The target is the addiction module toxin RelE, from Bacteria candidate phyla.

Target sequence: MKEKKFTIRFSNKAYHSFKRILQEWQHRVEEAISSLAQSPFYGKKMWGKFQAKRHLRVWPYRIIYEVKEKENLIYILNIAQRRSIGYKCFF

Starting nanobody, numbered sequentially along the chain: QVQLQESGGGLVQPGGSLRLSCAASGSISGVFRMGWYRQAPGKQRELVAAIRVSGSTNYADSVKGRFTISRDNAKNTVYLQMNSLKPEDTAVYYCTALVADDQAIYWGQGTQVTVSS

All structures and binding outcomes here come from computed models of the complex, not from measurements.

## Trial 1: Positions 33, 52 and 98

The nanobody changes from R to S at position 33, R to K at 52 and L to Q at 98. R33 forms a salt bridge with the target's E30, R52 rests against its Q23, and L98 meets its F10, Y15 and F18. Predicted binding is weaker, with no reliable pose. Losing the salt bridge or putting a polar group among aromatic rings could each be responsible.

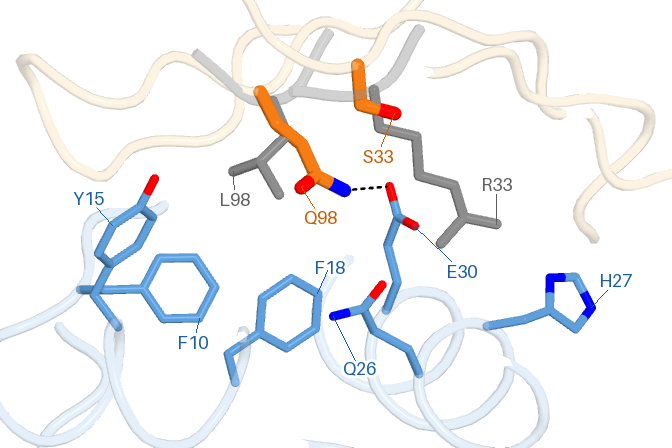
L98Q and R33S near target F10, Y15, F18 and E30, with old side chains gray, new ones orange and target residues blue. In every panel, a dashed line is a polar contact in that particular model; some don't hold up in repeat predictions, and the text doesn't count them.

## Trial 2: Position 52

R to F at position 52, in CDR2, replaces the arginine against the target's Q23. Predicted binding is unchanged. The ring lies on target Q26 while binder S54 hydrogen-bonds to Q23, apparently an even trade.

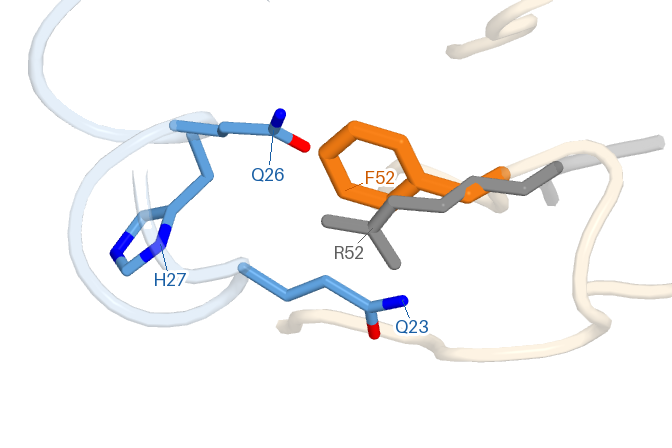
R52F with target Q23, Q26 and H27.

## Trial 3: Position 105

I to Y at position 105 alters a CDR3 residue that touches the target's I8 and F10 and pairs backbones with I8. Predicted binding holds steady. Tyrosine keeps the pairing and exchanges F10 for contact and a hydrogen bond with target E30.

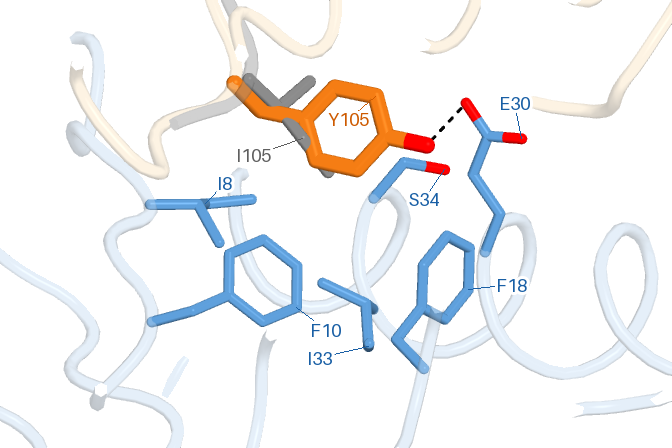
I105Y with target I8, F10 and E30.

## Trial 4: Positions 52, 98 and 103

This trial combines R to G at position 52, L to S at 98 and Q to D at 103. R52 touches the target's Q23, L98 its aromatic cluster, and Q103 hydrogen-bonds to its F10 backbone and N12. The result is a predicted loss, and placement becomes uncertain. All three side chains shrink, probably removing too much contact.

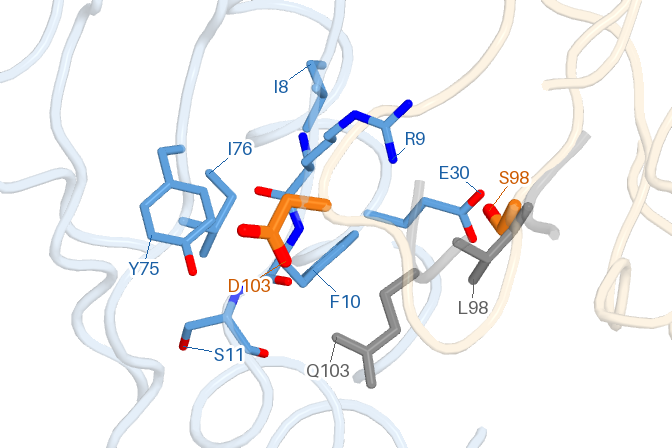
Q103D and L98S laid onto the incumbent's pose, near target R9, F10 and S11.

## Trial 5: Position 56

S to G at position 56 removes a side chain that only grazes the target's Q23. Predicted binding stays level. Glycine is similarly peripheral, suggesting the serine side chain adds little.

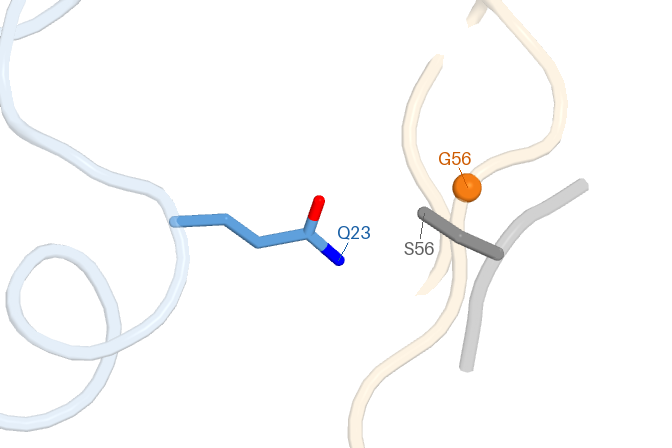
S56G beside target Q23.

## Trial 6: Position 98

L to F at position 98 enlarges the residue nestled against the target's F10, Y15 and F18. Predicted binding is essentially unchanged. Phenylalanine meets the same rings, so this greasy patch seems to accept the extra bulk without rewarding it.

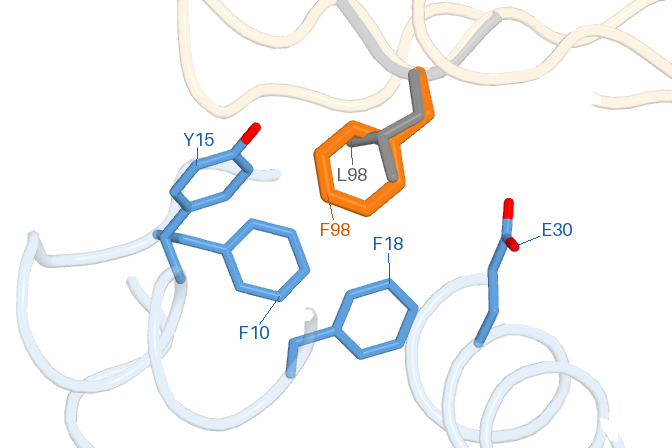
L98F with target F10, Y15 and F18.

## Trial 7: Position 105

I to M at position 105 puts a flexible chain where isoleucine touches the target's I8 and F10. There is no clear predicted gain or loss. Methionine keeps both contacts and reaches target E30, and binder W107 adds packing, though binder R33 leaves target H27.

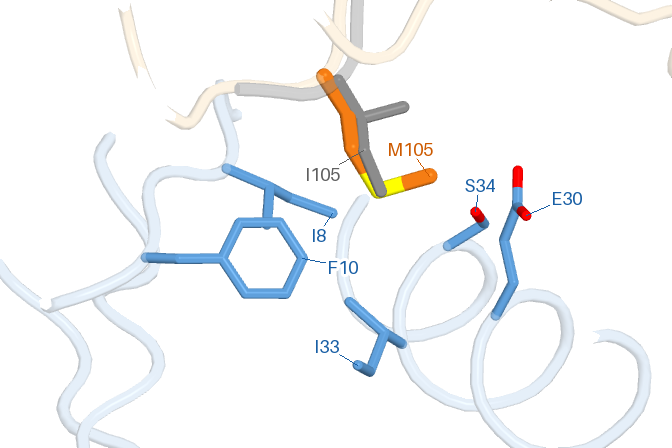
I105M with target I8, F10 and E30.

## Trial 8: Positions 32, 58 and 100

The mutations are F to Q at position 32, N to H at 58 and A to W at 100. F32 lies on the target's F18, N58 on its H27, and A100 skims its Y15. Predicted binding is about the same. Q32 makes no lasting contact and H58 stays on H27, while W100 covers target Y15 and K19, perhaps compensating for the missing ring.

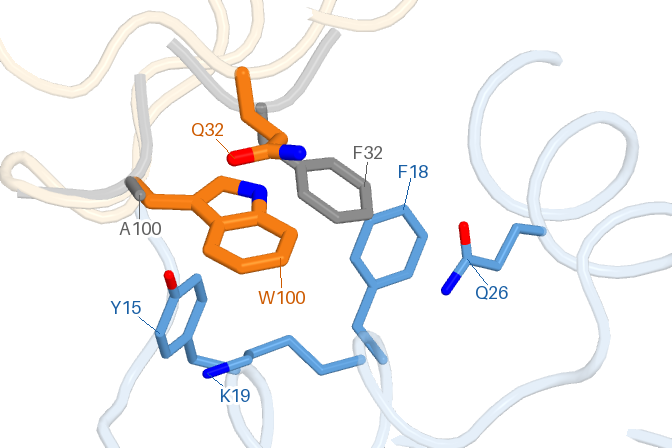
F32Q and A100W with target Y15, F18 and K19.

## Trial 9: Position 105

I to L at position 105 moves the branch point of the side chain touching the target's I8 and F10. Predicted binding is stronger, and this design becomes the incumbent. Leucine keeps the I8 contacts but leaves F10. Meanwhile, binder R33 shifts from target H27 onto F18 and Q26, hydrogen-bonding to the latter, so the benefit may be indirect.

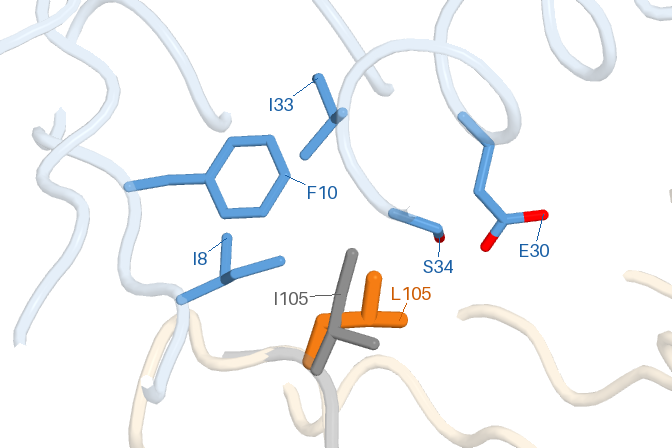
I105L with target I8, F10 and E30.

## Trial 10: Position 33

R to Q at position 33 neutralizes the CDR1 residue that spans the target's F18 and Q26 and forms the salt bridge with E30. Predicted binding is reduced. Glutamine retains only hydrogen bonding to E30, suggesting that arginine's reach and charge both matter.

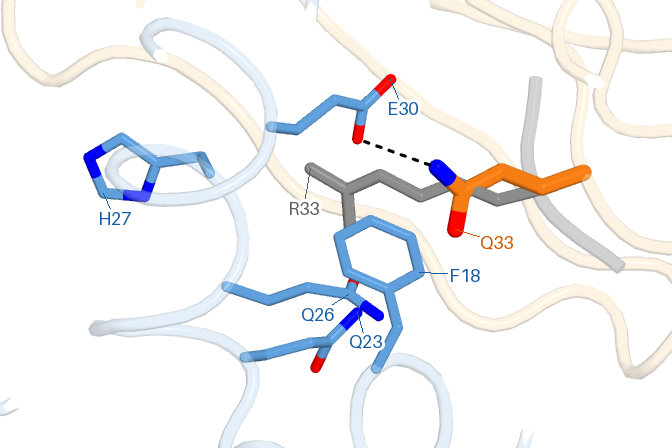
R33Q with target F18, Q26 and E30.

## Trial 11: Positions 52, 103 and 105

Aromatics enter through R to Y at position 52, Q to F at 103 and L to Y at 105. R52 now hydrogen-bonds to the target's I21 backbone and Q26, Q103 to its F10 backbone and N12, and L105 pairs with its I8. A large predicted loss follows, without a dependable pose. Y105 was tolerated earlier, so lost polar contacts at 52 or 103 are plausible causes, though neither is isolated.

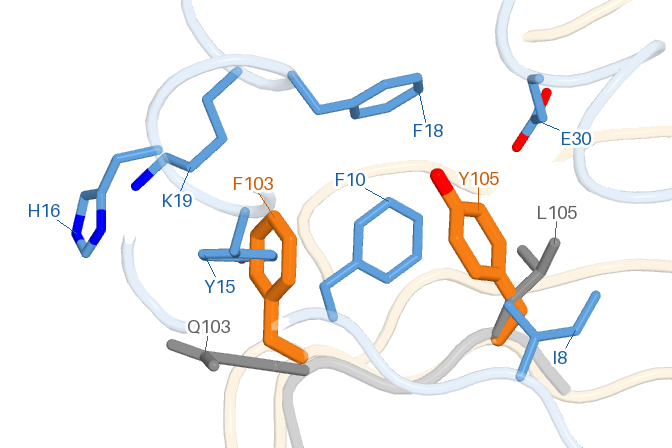
Q103F and L105Y laid onto the incumbent's pose, near target I8, F10 and Y15.

## Trial 12: Position 57

T to E at position 57 adds negative charge to a residue just brushing the target's Q23. Predicted binding weakens. Glutamate stays marginal, while binder R33 loses packing against target F18 and Q26. The local contacts do not explain that shift.

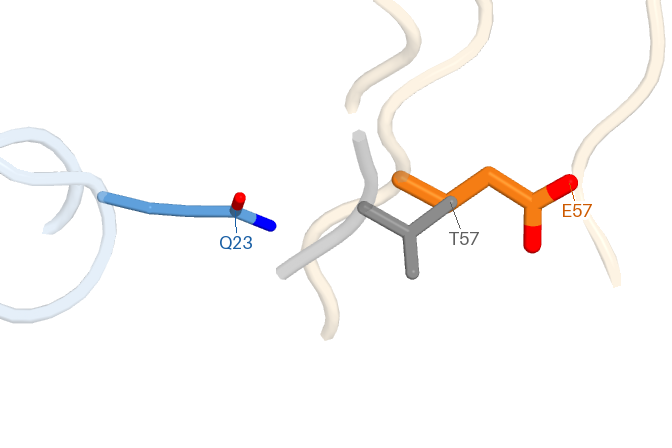
T57E beside target Q23.

## Trial 13: Position 32

F to M at position 32 removes the ring lying against the target's F18 and K19. This brings a predicted loss. Methionine holds only K19, and neighboring binder R33 loses packing too. In this incumbent, the ring probably helps seat CDR1 on the target helix.

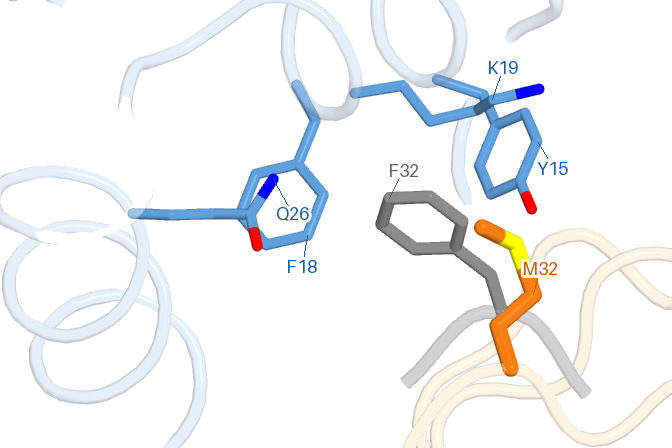
F32M with target F18, K19 and Q26.

## Trial 14: Positions 32, 102 and 104

This trial makes F to Y at position 32, D to Y at 102 and A to I at 104. F32 contacts the target's F18 and K19, D102 makes a backbone hydrogen bond with its R9, and A104 also touches R9. Predicted binding is much stronger, and all three mutations carry forward.

Y32 keeps the ring contacts and adds hydrogen bonds to the target's Q26 and K19 backbone. I104 covers target T7 as well as R9, whereas Y102 hardly engages R9. The new hydroxyl and broader packing are plausible contributors, but their effects cannot be separated.

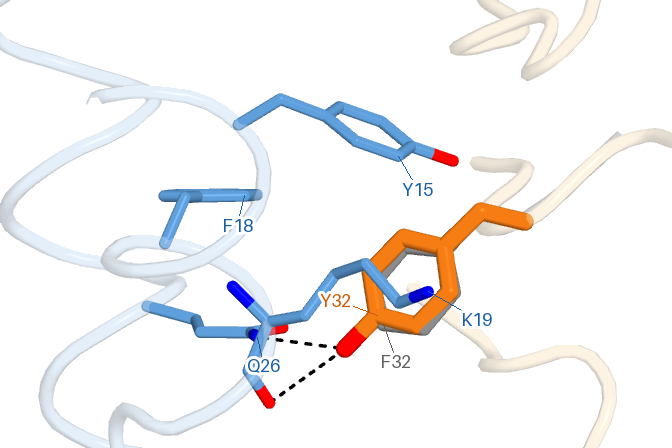
F32Y with target F18, K19 and Q26.

## Trial 15: Positions 51, 59 and 98

Here the mutations are I to L at position 51, Y to V at 59 and L to M at 98. I51 and Y59 lightly touch the target's Q23 and H27, respectively, and L98 sits against its aromatic cluster. Predicted binding is far weaker, and no trustworthy pose emerges. Either disturbed CDR2 support or a poorer fit at 98 could be involved.

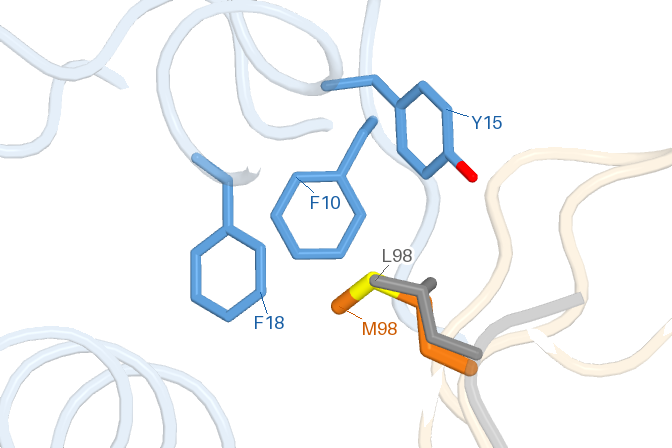
L98M with target F10, Y15 and F18.

## Trial 16: Position 98

L to V at position 98 shortens the side chain meeting the target's F10, Y15 and F18. Predicted binding is sharply reduced, leaving the pose unresolved. Since phenylalanine was tolerated, valine probably lacks the reach to fill this patch.

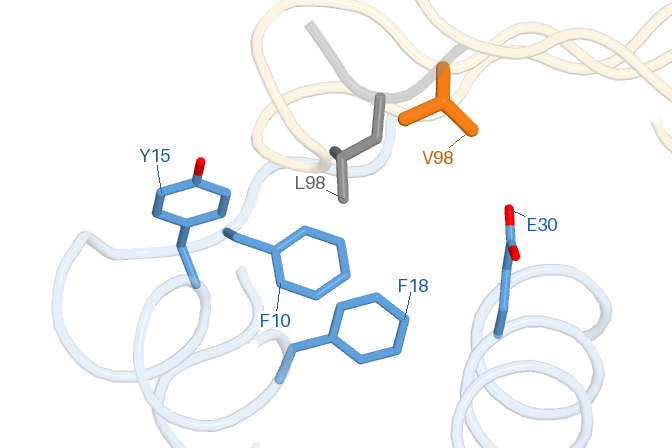
L98V with target F10, Y15 and F18.

## Trial 17: Position 103

Q to R at position 103 lengthens a residue that touches the target's Y15 and hydrogen-bonds to its F10 backbone and N12. Predicted binding is improved, giving a new incumbent. Arginine loses the N12 hydrogen bond but keeps those to F10, and stretches along target F10, S11, N12 and Y15. That wider contact apparently outweighs the like charge of nearby target R9.

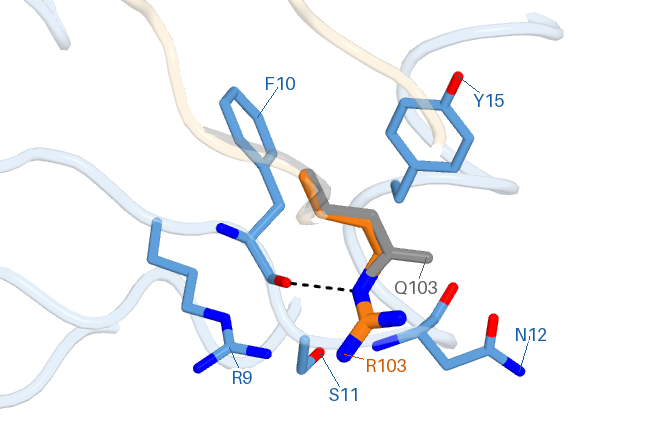
Q103R with target R9, F10, S11, N12 and Y15.

## Trial 18: Positions 50, 51 and 57

CDR2 receives A to P at position 50, I to F at 51 and T to D at 57, all at the fringe of the target's Q23. The predicted loss is large. P50 touches target H27, F51 and D57 find no stable partner, and binder Y32 and R33 lose packing against target Q26. A distorted CDR2 may be unsettling CDR1.

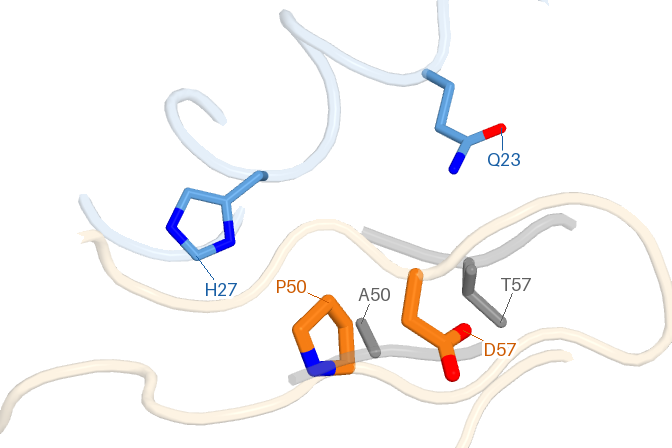
A50P and T57D with target Q23 and H27.

## What the predictions favor

The best design, from trial 17, carries Y32, Y102, R103, I104 and L105, and its predicted binding is far stronger than the starting nanobody's.

Final sequence: QVQLQESGGGLVQPGGSLRLSCAASGSISGVYRMGWYRQAPGKQRELVAAIRVSGSTNYADSVKGRFTISRDNAKNTVYLQMNSLKPEDTAVYYCTALVADYRILYWGQGTQVTVSS

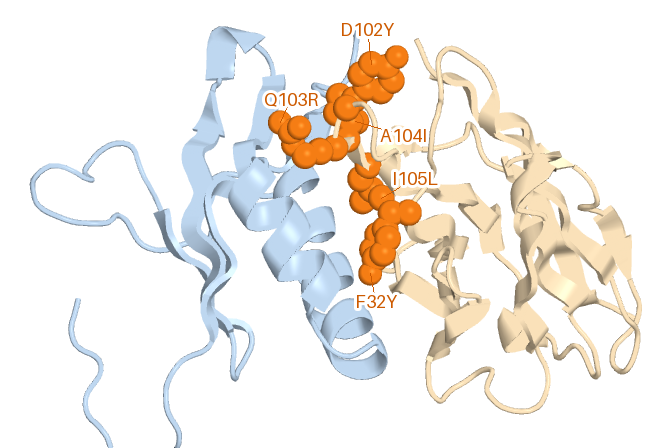
The final complex, with the target pale blue, the binder pale orange and mutated side chains as orange spheres.

Along the target's helices, the predictions favor an aromatic residue at binder position 32, with tyrosine able to hydrogen-bond to target Q26, and arginine at 33 to pair with target E30. Binder position 98 needs a hydrophobic side chain with enough reach for target F10, Y15 and F18, such as leucine or phenylalanine. Framework Y37, L47 and W107 also contact the target but were never varied.

Along the target's strand, the models favor keeping the backbone pairing of binder 103 with target F10 and binder 105 with target I8. Arginine suits 103 and leucine suits 105, while isoleucine at 104 has support only in combination.

The predictions argue against shortening binder L98, neutralizing R33 or placing methionine at 32. They also discourage an acidic residue at 57 and combined changes around 50, 51 and 59, even though those CDR2 positions make little direct contact.